# Dressing a nanobody for shikimate kinase, one variant at a time

The target was shikimate kinase from the TACK group of archaea, an enzyme that phosphorylates shikimate on the route to aromatic amino acids. The binder was a nanobody, numbered here straight along its chain rather than by an antibody scheme. Everything that follows, poses and outcomes alike, was computed: a model judged each interface, and nobody measured binding.

Target sequence: MRKNVVFIGFMAVGKTSVAKVVARRLGKEYVSTDELIVSKVNKSVSRIFEDEGEAFFRQLEREVVKETSQMRNVVIDCGGGVILCEENVKALKSNGIIFFLYATPETIFERGLNELGARPLLGNTFTIEDVKRLLARRMPLYLDAADYIVDTTECSVEVVADKIVNVLKGDGIL

Starting nanobody: DVQLQASGGGSVQAGGSLRLSCVASQNVALLKITGWYRQVPGSQRERVALIFYWLINYAGSVEGRFTISRDNAKNSIYLQMNNLKPEDSAVYYCRAHRLREYWGQGTQVTVSS

Backbone model:
């Protein structure tokens, strides 16, 4: 049975772009957990946080991850907080290979303010130190979840996708 | 193939110290040894200490007693374990990544009394 290819990582690391290229090159369907959450409740991620709060978003995320982890032969592009719930990681590992995509806090900051959507920043400016703090809280969970780690900081989407496809072929996973 | 050599375990009395080392068997560019884990028979492997780029993180049970460090020239990491307790007895494993994860064979730490 063919395994799913799963992407985790912080925002603005290039995860979605890489996941779409990898899906196309492997002939797999691309699935975004955030897009499925949005479709499920017909609201943007930022509106869900504003109206319902993070706990409700995480409940929807658990439902979507349970559904998508049971699909076959897909690329699953996960939200940055997917690893906050152990059940999500367990489900994703049961039928998939997890790639953690990393970029430096400086790169995340430079790419990432507009990609956050309208999520409220703490009542002051959003800084590289805020990125470091958020990433530091999540990093142990990313590392524990990952089967593979790819640093995207100085690589194009195409180069990152090549590395991923090549390692999957070389390790006999495809 | 990359092999990780974990060493420095042994027996020590409570309150004692040990220093663990983990070294890759060959010069492997981009290989990152990322941390130490431990396992007691019958339990799941648990993270003890993490070192990844700029980040250092410890399990709460060892914070203040253990110190992880890295020597990039030797492609190695170390775990200085001070004020050891019987609860620290376990097989200690190091973990590395170069795209793909790798584990060391483990080194036994036994803390008596």
């Amino acid at each position: 049975m063919r395994k799913n290819v799963v992407f985790i990582g912080f925002m603005a690391v290039g995860k979605t772009s890489v996941a779409k290229v990898v899906a196309r090159r492997l002939g797999k369907e691309y699935v975004s957990t955030d897009e499925l959450i949005v479709s499920k409740v017909n609201k943007s991620v930022s509106r869900i946080f504003e109206d319902e709060g993070e706990a409700f978003f995480r409940q929807l995320e658990r439902e979507v991850v349970k559904e998508t982890s049971q699909m076959r032969n897909v690329v699953i592009d996960c939200g940055g907080g997917v690893i906050l719930c152990e059940e999500n990681v367990k489900a994703l590992k049961s039928n998939g290979i997890i790639f953690f995509l990393y970029a430096t806090p400086e790169t995340i900051f430079e790419r990432g303010l507009n990609e956050l959507g309208a999520r409220p920043l703490l009542g002051n400016t959003f800084t590289i130190e805020d990125v470091k703090r958020l990433l530091a809280r999540r990093m142990p969970l990313y590392l524990d979840a990952a089967d593979y780690i790819v640093d995207t900081t100085e690589c194009s989407v195409e180069v990152v996708a090549d590395k991923i496809v090549n390692v999957l072929k070389g390790d006999g996973i495809l | 193939d990359v092999q990780l050599q974990a060493s420095g375990g042994g027996s020590v009395q409570a309150g004692g110290s040990l220093r663990l080392s983990c070294v890759a068997s060959q010069n492997v560019a981009l290989l990152k040894i990322t941390g130490w884990y431990r396992q007691v028979p019958g339990s799941q492997r648990e993270r003890v200490a993490l070192i990844f780029y700029w980040l250092i993180n410890y399990a709460g049970s060892v914070e203040g007693r253990f110190t992880i460090s890295r020597d990039n020239a030797k492609n190695s990491i170390y775990l200085q374990m001070n004020n050891l307790k019987p609860e620290d007895s376990a097989v200690y494993y190091c973990r590395a990544h170069r795209l793909r994860e790798y584990w060391g064979q483990g080194t036994q730490v036994t803390v008596s009394s």

In the starting pose, the second binding loop did much of the work. The binder's Phe52 lay among the target's Tyr102, Met139, Leu143 and Ile149, while Trp54 covered Pro105, Lys132, Leu135 and Ala136. Leu50 rested on Pro140 and Leu143. From the framework, Arg47 formed a salt bridge with the target's Asp144, and Tyr37 hydrogen-bonded to the same residue. The third loop ran beside the target's strand around Ile149, with Arg100 in a salt bridge to Asp171.

Each variant was compared with the incumbent, the best design so far, and replaced it only if the model ranked it higher.

## 1. Leucine 99 to glycine

Leu99, in the third loop, paired backbone to backbone with the target's Ile149 and rested its side chain on Val150. What happens when that side chain is removed?

The variant was more likely to bind, by the model, and became the incumbent. Gly99 now paired through its backbone with Asp147, while the binder's His97 reached Leu143 and Ala146. Losing the bulky side chain probably let the loop settle closer.

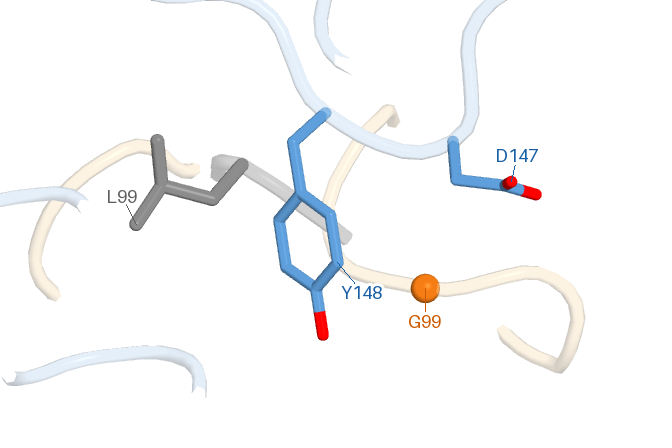
Leucine 99 to glycine, with the old binder laid onto the new pose: old side chain gray, new one orange, and the target's Asp147 and Tyr148 blue. Here and below, any dashes link polar atoms that lie close in one sampled model; the text goes by what most predictions agree on, which may be fewer bonds.

## 2. Phenylalanine 52 to methionine, arginine 98 to tyrosine

Phe52 touched the target's Phe100, Tyr102, Met139, Leu143 and Ile149. Arg98, in the third loop, packed against Tyr148, formed a salt bridge with Asp171 and paired by backbone with Asp147.

This variant was predicted to bind far more weakly, so the incumbent stayed. Met52 kept Met139 and Leu143 and added Pro140, but lost the aromatic neighbors. Tyr98 held nothing steadily, and the whole pose shifted. Losing arginine's positive charge near Asp171 may have hurt, though the two edits can't be separated.

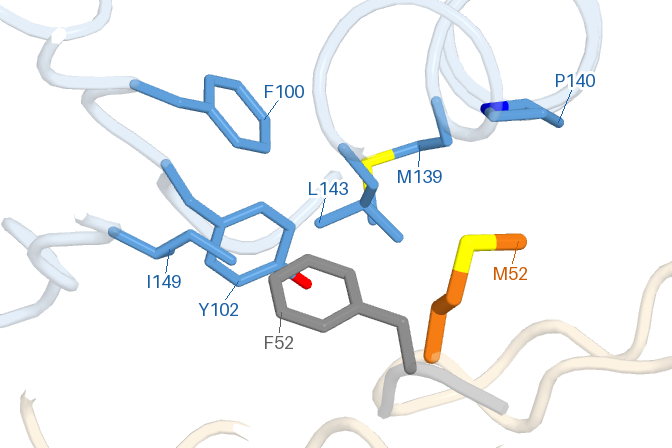
Phenylalanine 52 to methionine, near the target's Phe100, Tyr102, Met139, Pro140, Leu143 and Ile149.

## 3. Lysine 32 to tyrosine, phenylalanine 52 to lysine

Lys32, in the first loop, lay against the target's Ile149. Phe52 still filled its greasy patch.

By the model, the pair was far less likely to bind, and the incumbent held. The predicted pose was too uncertain for new contacts to be read. A plausible reason is that a charged lysine at 52 sat poorly among mostly greasy side chains.

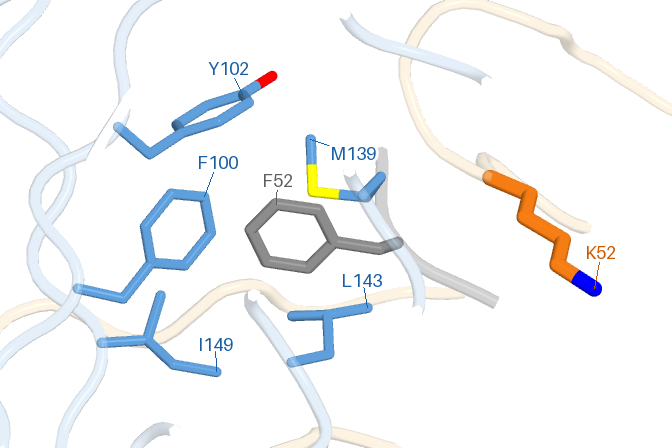
Phenylalanine 52 to lysine, near the target's Phe100, Tyr102, Met139, Leu143 and Ile149.

## 4. Histidine 97 to phenylalanine, glutamate 101 to lysine

His97 packed on the target's Leu143, Ala146 and Ile149, and its side chain hydrogen-bonded to Leu143's backbone. Glu101, nearby in the third loop, had no steady contact.

The model predicted tighter binding, and both edits were carried forward. Phe97 kept Leu143 and Ile149. Lys101's side chain hydrogen-bonded to the backbones of Leu143, Asp144 and Ala146, and its own backbone paired with Asp147. A positive charge likely suited this acidic stretch better than glutamate's negative one, even with the target's Lys93 close by.

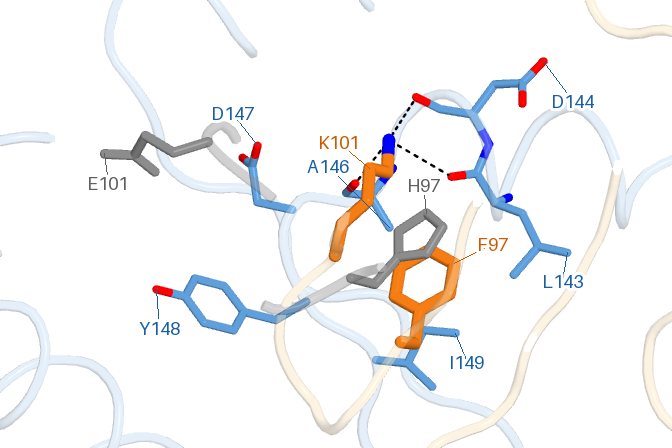
Histidine 97 to phenylalanine and glutamate 101 to lysine, near the target's Leu143, Asp144, Ala146, Asp147, Tyr148 and Ile149.

## 5. Leucine 50 to histidine, glycine 99 to valine

Leu50 sat on the target's Pro140 and Leu143. Gly99 was by now paired backbone to backbone with Ile149.

Predicted binding fell a long way, and the incumbent was kept. Yet His50 still met Pro140 and Leu143, and Val99 kept its backbone pairing while touching Val167. Trp54 lost Lys132 and Ala136. Those contacts don't account for so large a drop; the more polar histidine on a greasy surface may be part of it.

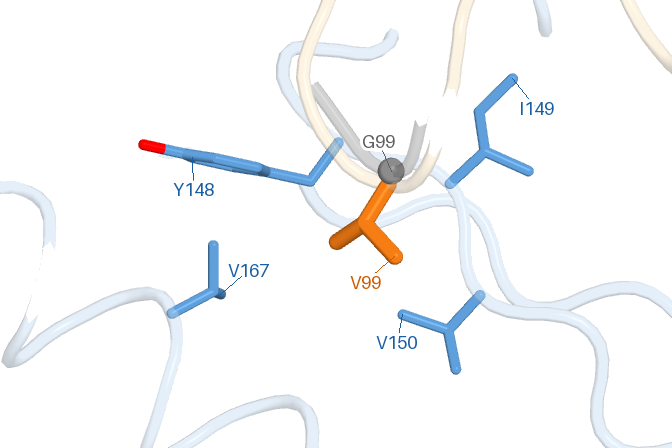
Glycine 99 to valine, near the target's Tyr148, Ile149, Val150 and Val167.

## 6. Phenylalanine 52 to tryptophan, leucine 55 to methionine

Phe52 now touched Tyr102, Met139, Leu143 and Ile149 on the target. Leu55, also in the second loop, packed on Ala136 and Met139.

The model saw essentially no change, so the incumbent remained. Both new side chains met the same target residues as the old, though the binder's Tyr53 lost its hydrogen bond to Asp151. Each edit exchanged one greasy side chain for another, which probably explains the level result.

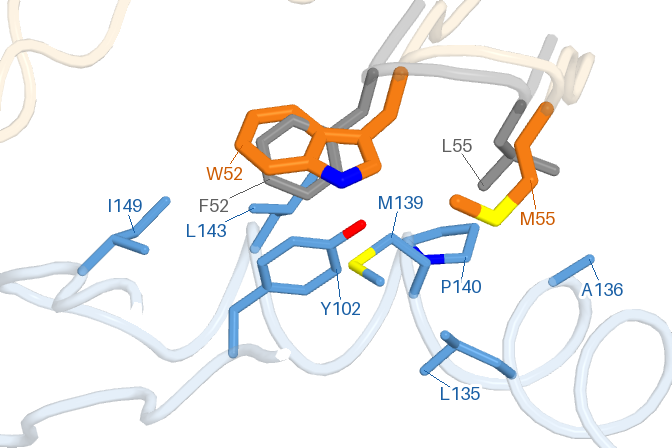
Phenylalanine 52 to tryptophan and leucine 55 to methionine, near the target's Tyr102, Leu135, Ala136, Met139, Pro140, Leu143 and Ile149.

## 7. Alanine 29 to serine, tryptophan 54 to serine

Ala29, in the first loop, had no steady contact. Trp54 spread across the target's Pro105, Lys132, Leu135 and Ala136.

This one was less likely to bind, by the model, and was dropped. Ser54 touched nothing steadily, and Ser29 was as idle as the alanine before it. The loss most likely came from 54, where a small polar side chain replaced a broad aromatic one, though that edit was never tried alone.

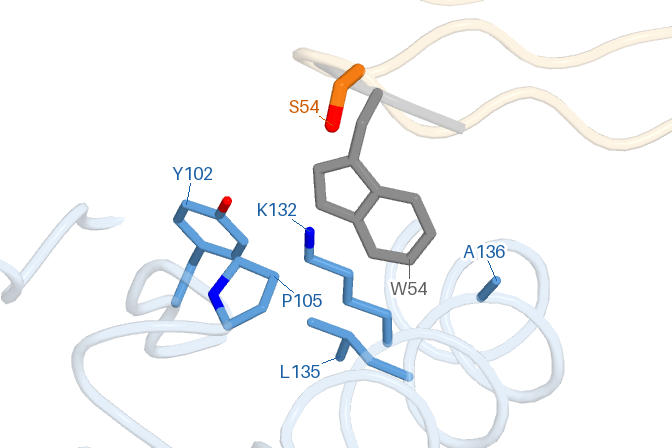
Tryptophan 54 to serine, near the target's Tyr102, Pro105, Lys132, Leu135 and Ala136.

## 8. Phenylalanine 52 to valine, glycine 99 to tyrosine

Phe52 held its four neighbors, Tyr102, Met139, Leu143 and Ile149. Gly99 offered only its backbone pairing with Ile149.

The variant was predicted to bind much more weakly, leaving the incumbent in place. Val52 reached only Met139. Tyr99 kept the backbone pairing and gained packing and a hydrogen bond with the target's Lys163, but the binder's Tyr37 lost its bond to Asp144. Valine was probably too small for the patch; tyrosine's share of the blame is unknown.

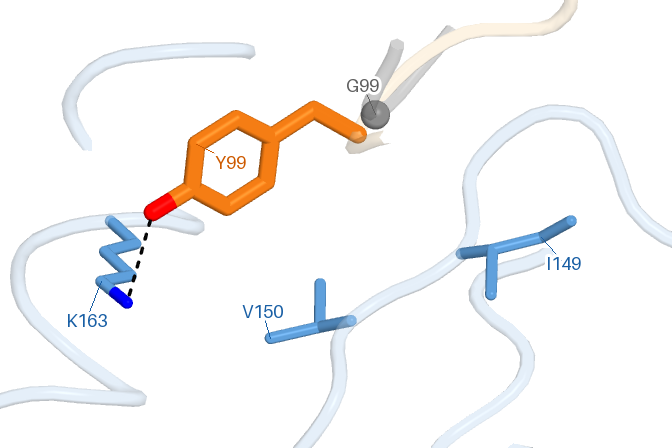
Glycine 99 to tyrosine, near the target's Ile149, Val150 and Lys163.

## 9. Phenylalanine 52 to tryptophan, phenylalanine 97 to tyrosine

Phe52 had the same four neighbors as before. Phe97 packed on the target's Leu143 and Ile149.

By the model, this pair was less likely to bind, and it went no further. Trp52 matched the old contacts, but Tyr97 kept only Ile149. The lost packing on Leu143 may have contributed.

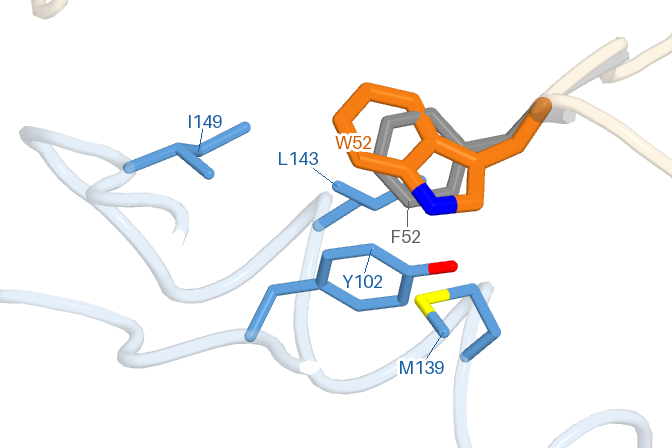
Phenylalanine 52 to tryptophan, near the target's Tyr102, Met139, Leu143 and Ile149.

## 10. Asparagine 57 to aspartate, phenylalanine 97 to tyrosine

Asn57, at the edge of the second loop, rested on the target's Pro140. Phe97 again began on Leu143 and Ile149.

Here the prediction hardly moved, and the incumbent stayed. Asp57 made only slight contact with Pro140. Tyr97 kept Ile149, and this time its side chain hydrogen-bonded to Leu143's backbone, which may have offset the lost packing.

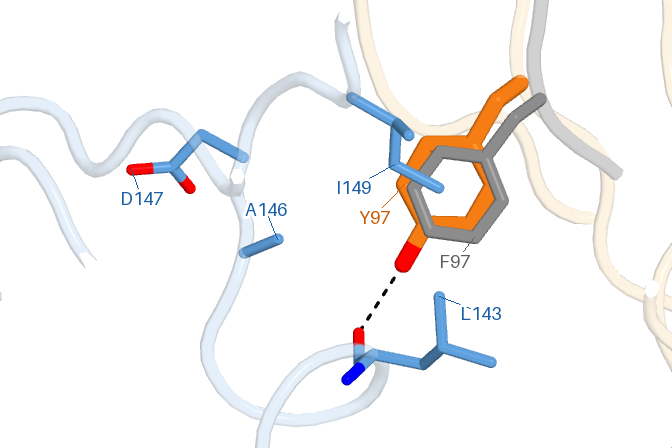
Phenylalanine 97 to tyrosine, near the target's Leu143, Ala146, Asp147 and Ile149.

## 11. Leucine 50 to isoleucine, phenylalanine 52 to leucine

Leu50 covered the target's Pro140 and Leu143, next to Phe52 and its four neighbors.

Predicted binding was far weaker, so neither edit was kept. Ile50 grazed Leu143 and lost Pro140; Leu52 kept Met139 and Leu143 but lost Tyr102 and Ile149. The binder's Arg95 also lost its salt bridge with Asp144. Poorer filling of the greasy patch is a likely cause, shared between the edits in unknown proportion.

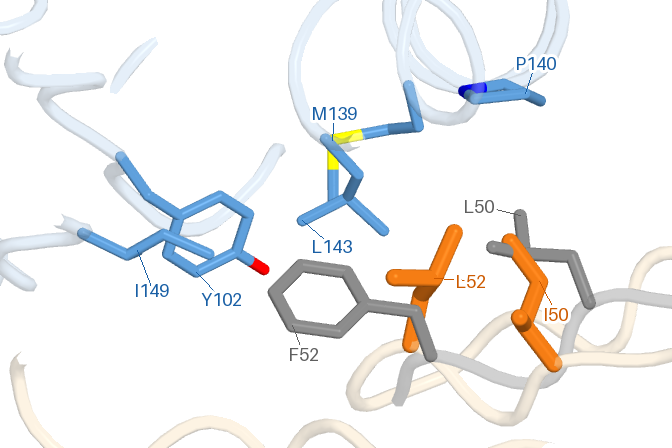
Phenylalanine 52 to leucine and leucine 50 to isoleucine, near the target's Tyr102, Met139, Pro140, Leu143 and Ile149.

## 12. Phenylalanine 52 to tryptophan

This time the edit stood alone, with Phe52 on Tyr102, Met139, Leu143 and Ile149.

The model ranked it level with the incumbent, which was retained. Trp52 met all four residues, while Tyr53 lost its bond to Asp151 and Lys101 its bond to Leu143's backbone. One large aromatic side chain seemingly served as well as the other.

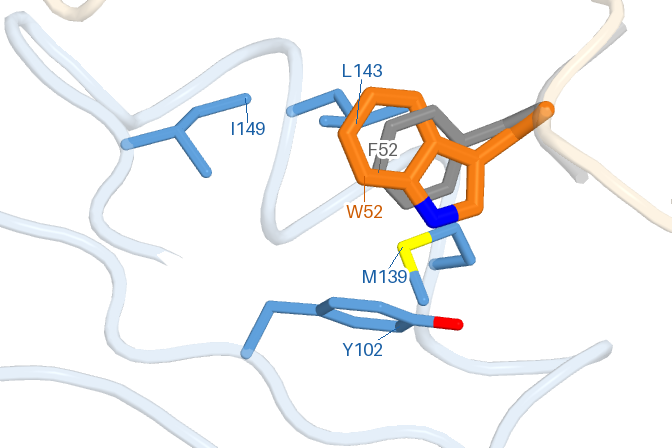
Phenylalanine 52 to tryptophan, near the target's Tyr102, Met139, Leu143 and Ile149.

## 13. Isoleucine 33 to serine, tyrosine 53 to lysine

Ile33, in the first loop, had no steady contact. Tyr53 packed on the target's Tyr102 and hydrogen-bonded to Asp151.

The model predicted tighter binding, and this variant became the incumbent. Ser33 now touched Leu143; Lys53 kept Tyr102 but lost the bond to Asp151. Phe97 spread onto Ala146 and Tyr148, which may have helped. The contacts don't show which edit mattered.

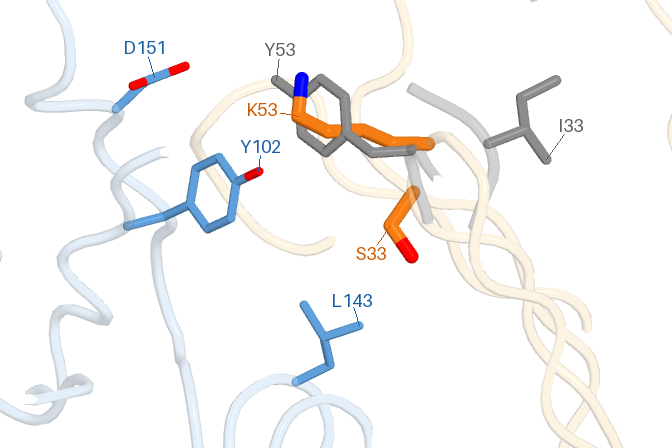
Tyrosine 53 to lysine and isoleucine 33 to serine, near the target's Tyr102, Leu143 and Asp151.

## 14. Lysine 101 to arginine

Lys101's side chain hydrogen-bonded to the backbones of Leu143, Asp144 and Ala146, and its backbone paired with Asp147.

There was no real change in predicted binding, and the lysine stayed. Arg101 kept the backbone pairing and the bond to Ala146, lost the other two, and formed a salt bridge with Asp147. With the positive charge preserved, gain and loss probably balanced.

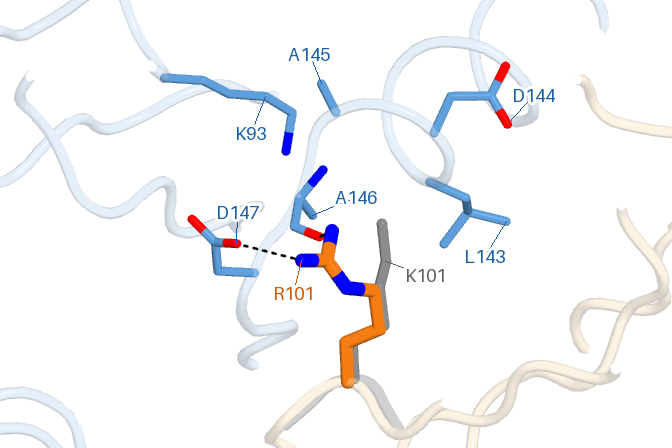
Lysine 101 to arginine, near the target's Lys93, Leu143, Asp144, Ala145, Ala146 and Asp147.

## 15. Phenylalanine 97 to tryptophan

Phe97 packed on the target's Leu143, Ala146, Tyr148 and Ile149.

The variant was far less likely to bind, by the model, and the phenylalanine was kept. Trp97 touched all four and Asp147 as well, but Lys101 lost its bonds to the backbones of Leu143 and Asp144. The larger ring system may have crowded its neighbor.

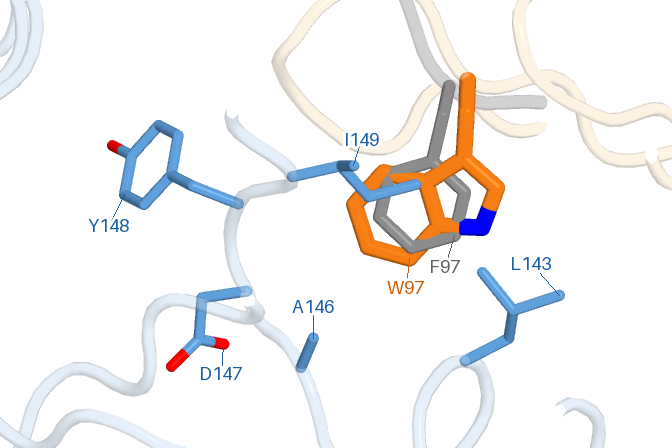
Phenylalanine 97 to tryptophan, near the target's Leu143, Ala146, Asp147, Tyr148 and Ile149.

## The design left standing

The best design was the one that paired serine 33 with lysine 53, on top of glycine 99, phenylalanine 97 and lysine 101. The model rated it far more likely to bind than the starting nanobody.

Final nanobody: DVQLQASGGGSVQAGGSLRLSCVASQNVALLKSTGWYRQVPGSQRERVALIFKWLINYAGSVEGRFTISRDNAKNSIYLQMNNLKPEDSAVYYCRAFRGRKYWGQGTQVTVSS

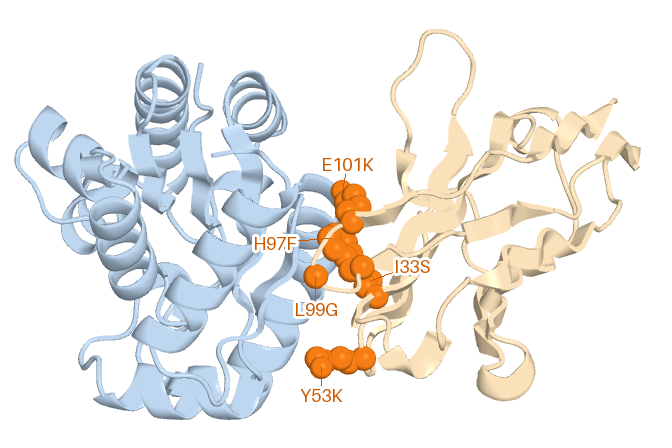
The whole final complex, target pale blue and binder pale orange, with the side chains that differ from the start as orange spheres.

## What this target wants from a binder

The predictions favored a large aromatic side chain at 52, against the target's Tyr102, Met139 and Leu143. Phenylalanine and tryptophan ranked level there, while methionine, lysine, valine and leucine all appeared in much weaker variants, though always beside another edit. Tryptophan at 54 and leucine at 50 also looked worth keeping, with the same caution.

At 97, phenylalanine was the safest choice: tryptophan alone was far worse, and tyrosine gave mixed results in pairs. More touching residues did not guarantee a better prediction.

Position 101 favored a positive charge beside the acidic stretch around Asp144 and Asp147; lysine and arginine ranked level. Glutamate was there before the gain, but histidine 97 changed in the same step. Arg47 and Tyr37, both reaching Asp144, were never edited, so their value is only suggested by their contacts.

At 99, glycine beat leucine on its own, and valine and tyrosine both featured in large losses, so a bare backbone looked best. Serine 33 and lysine 53 are best kept as a pair until each is tested alone. The things to avoid, on these predictions, were small or charged side chains in the greasy patch and extra bulk in the third loop at 97 and 99.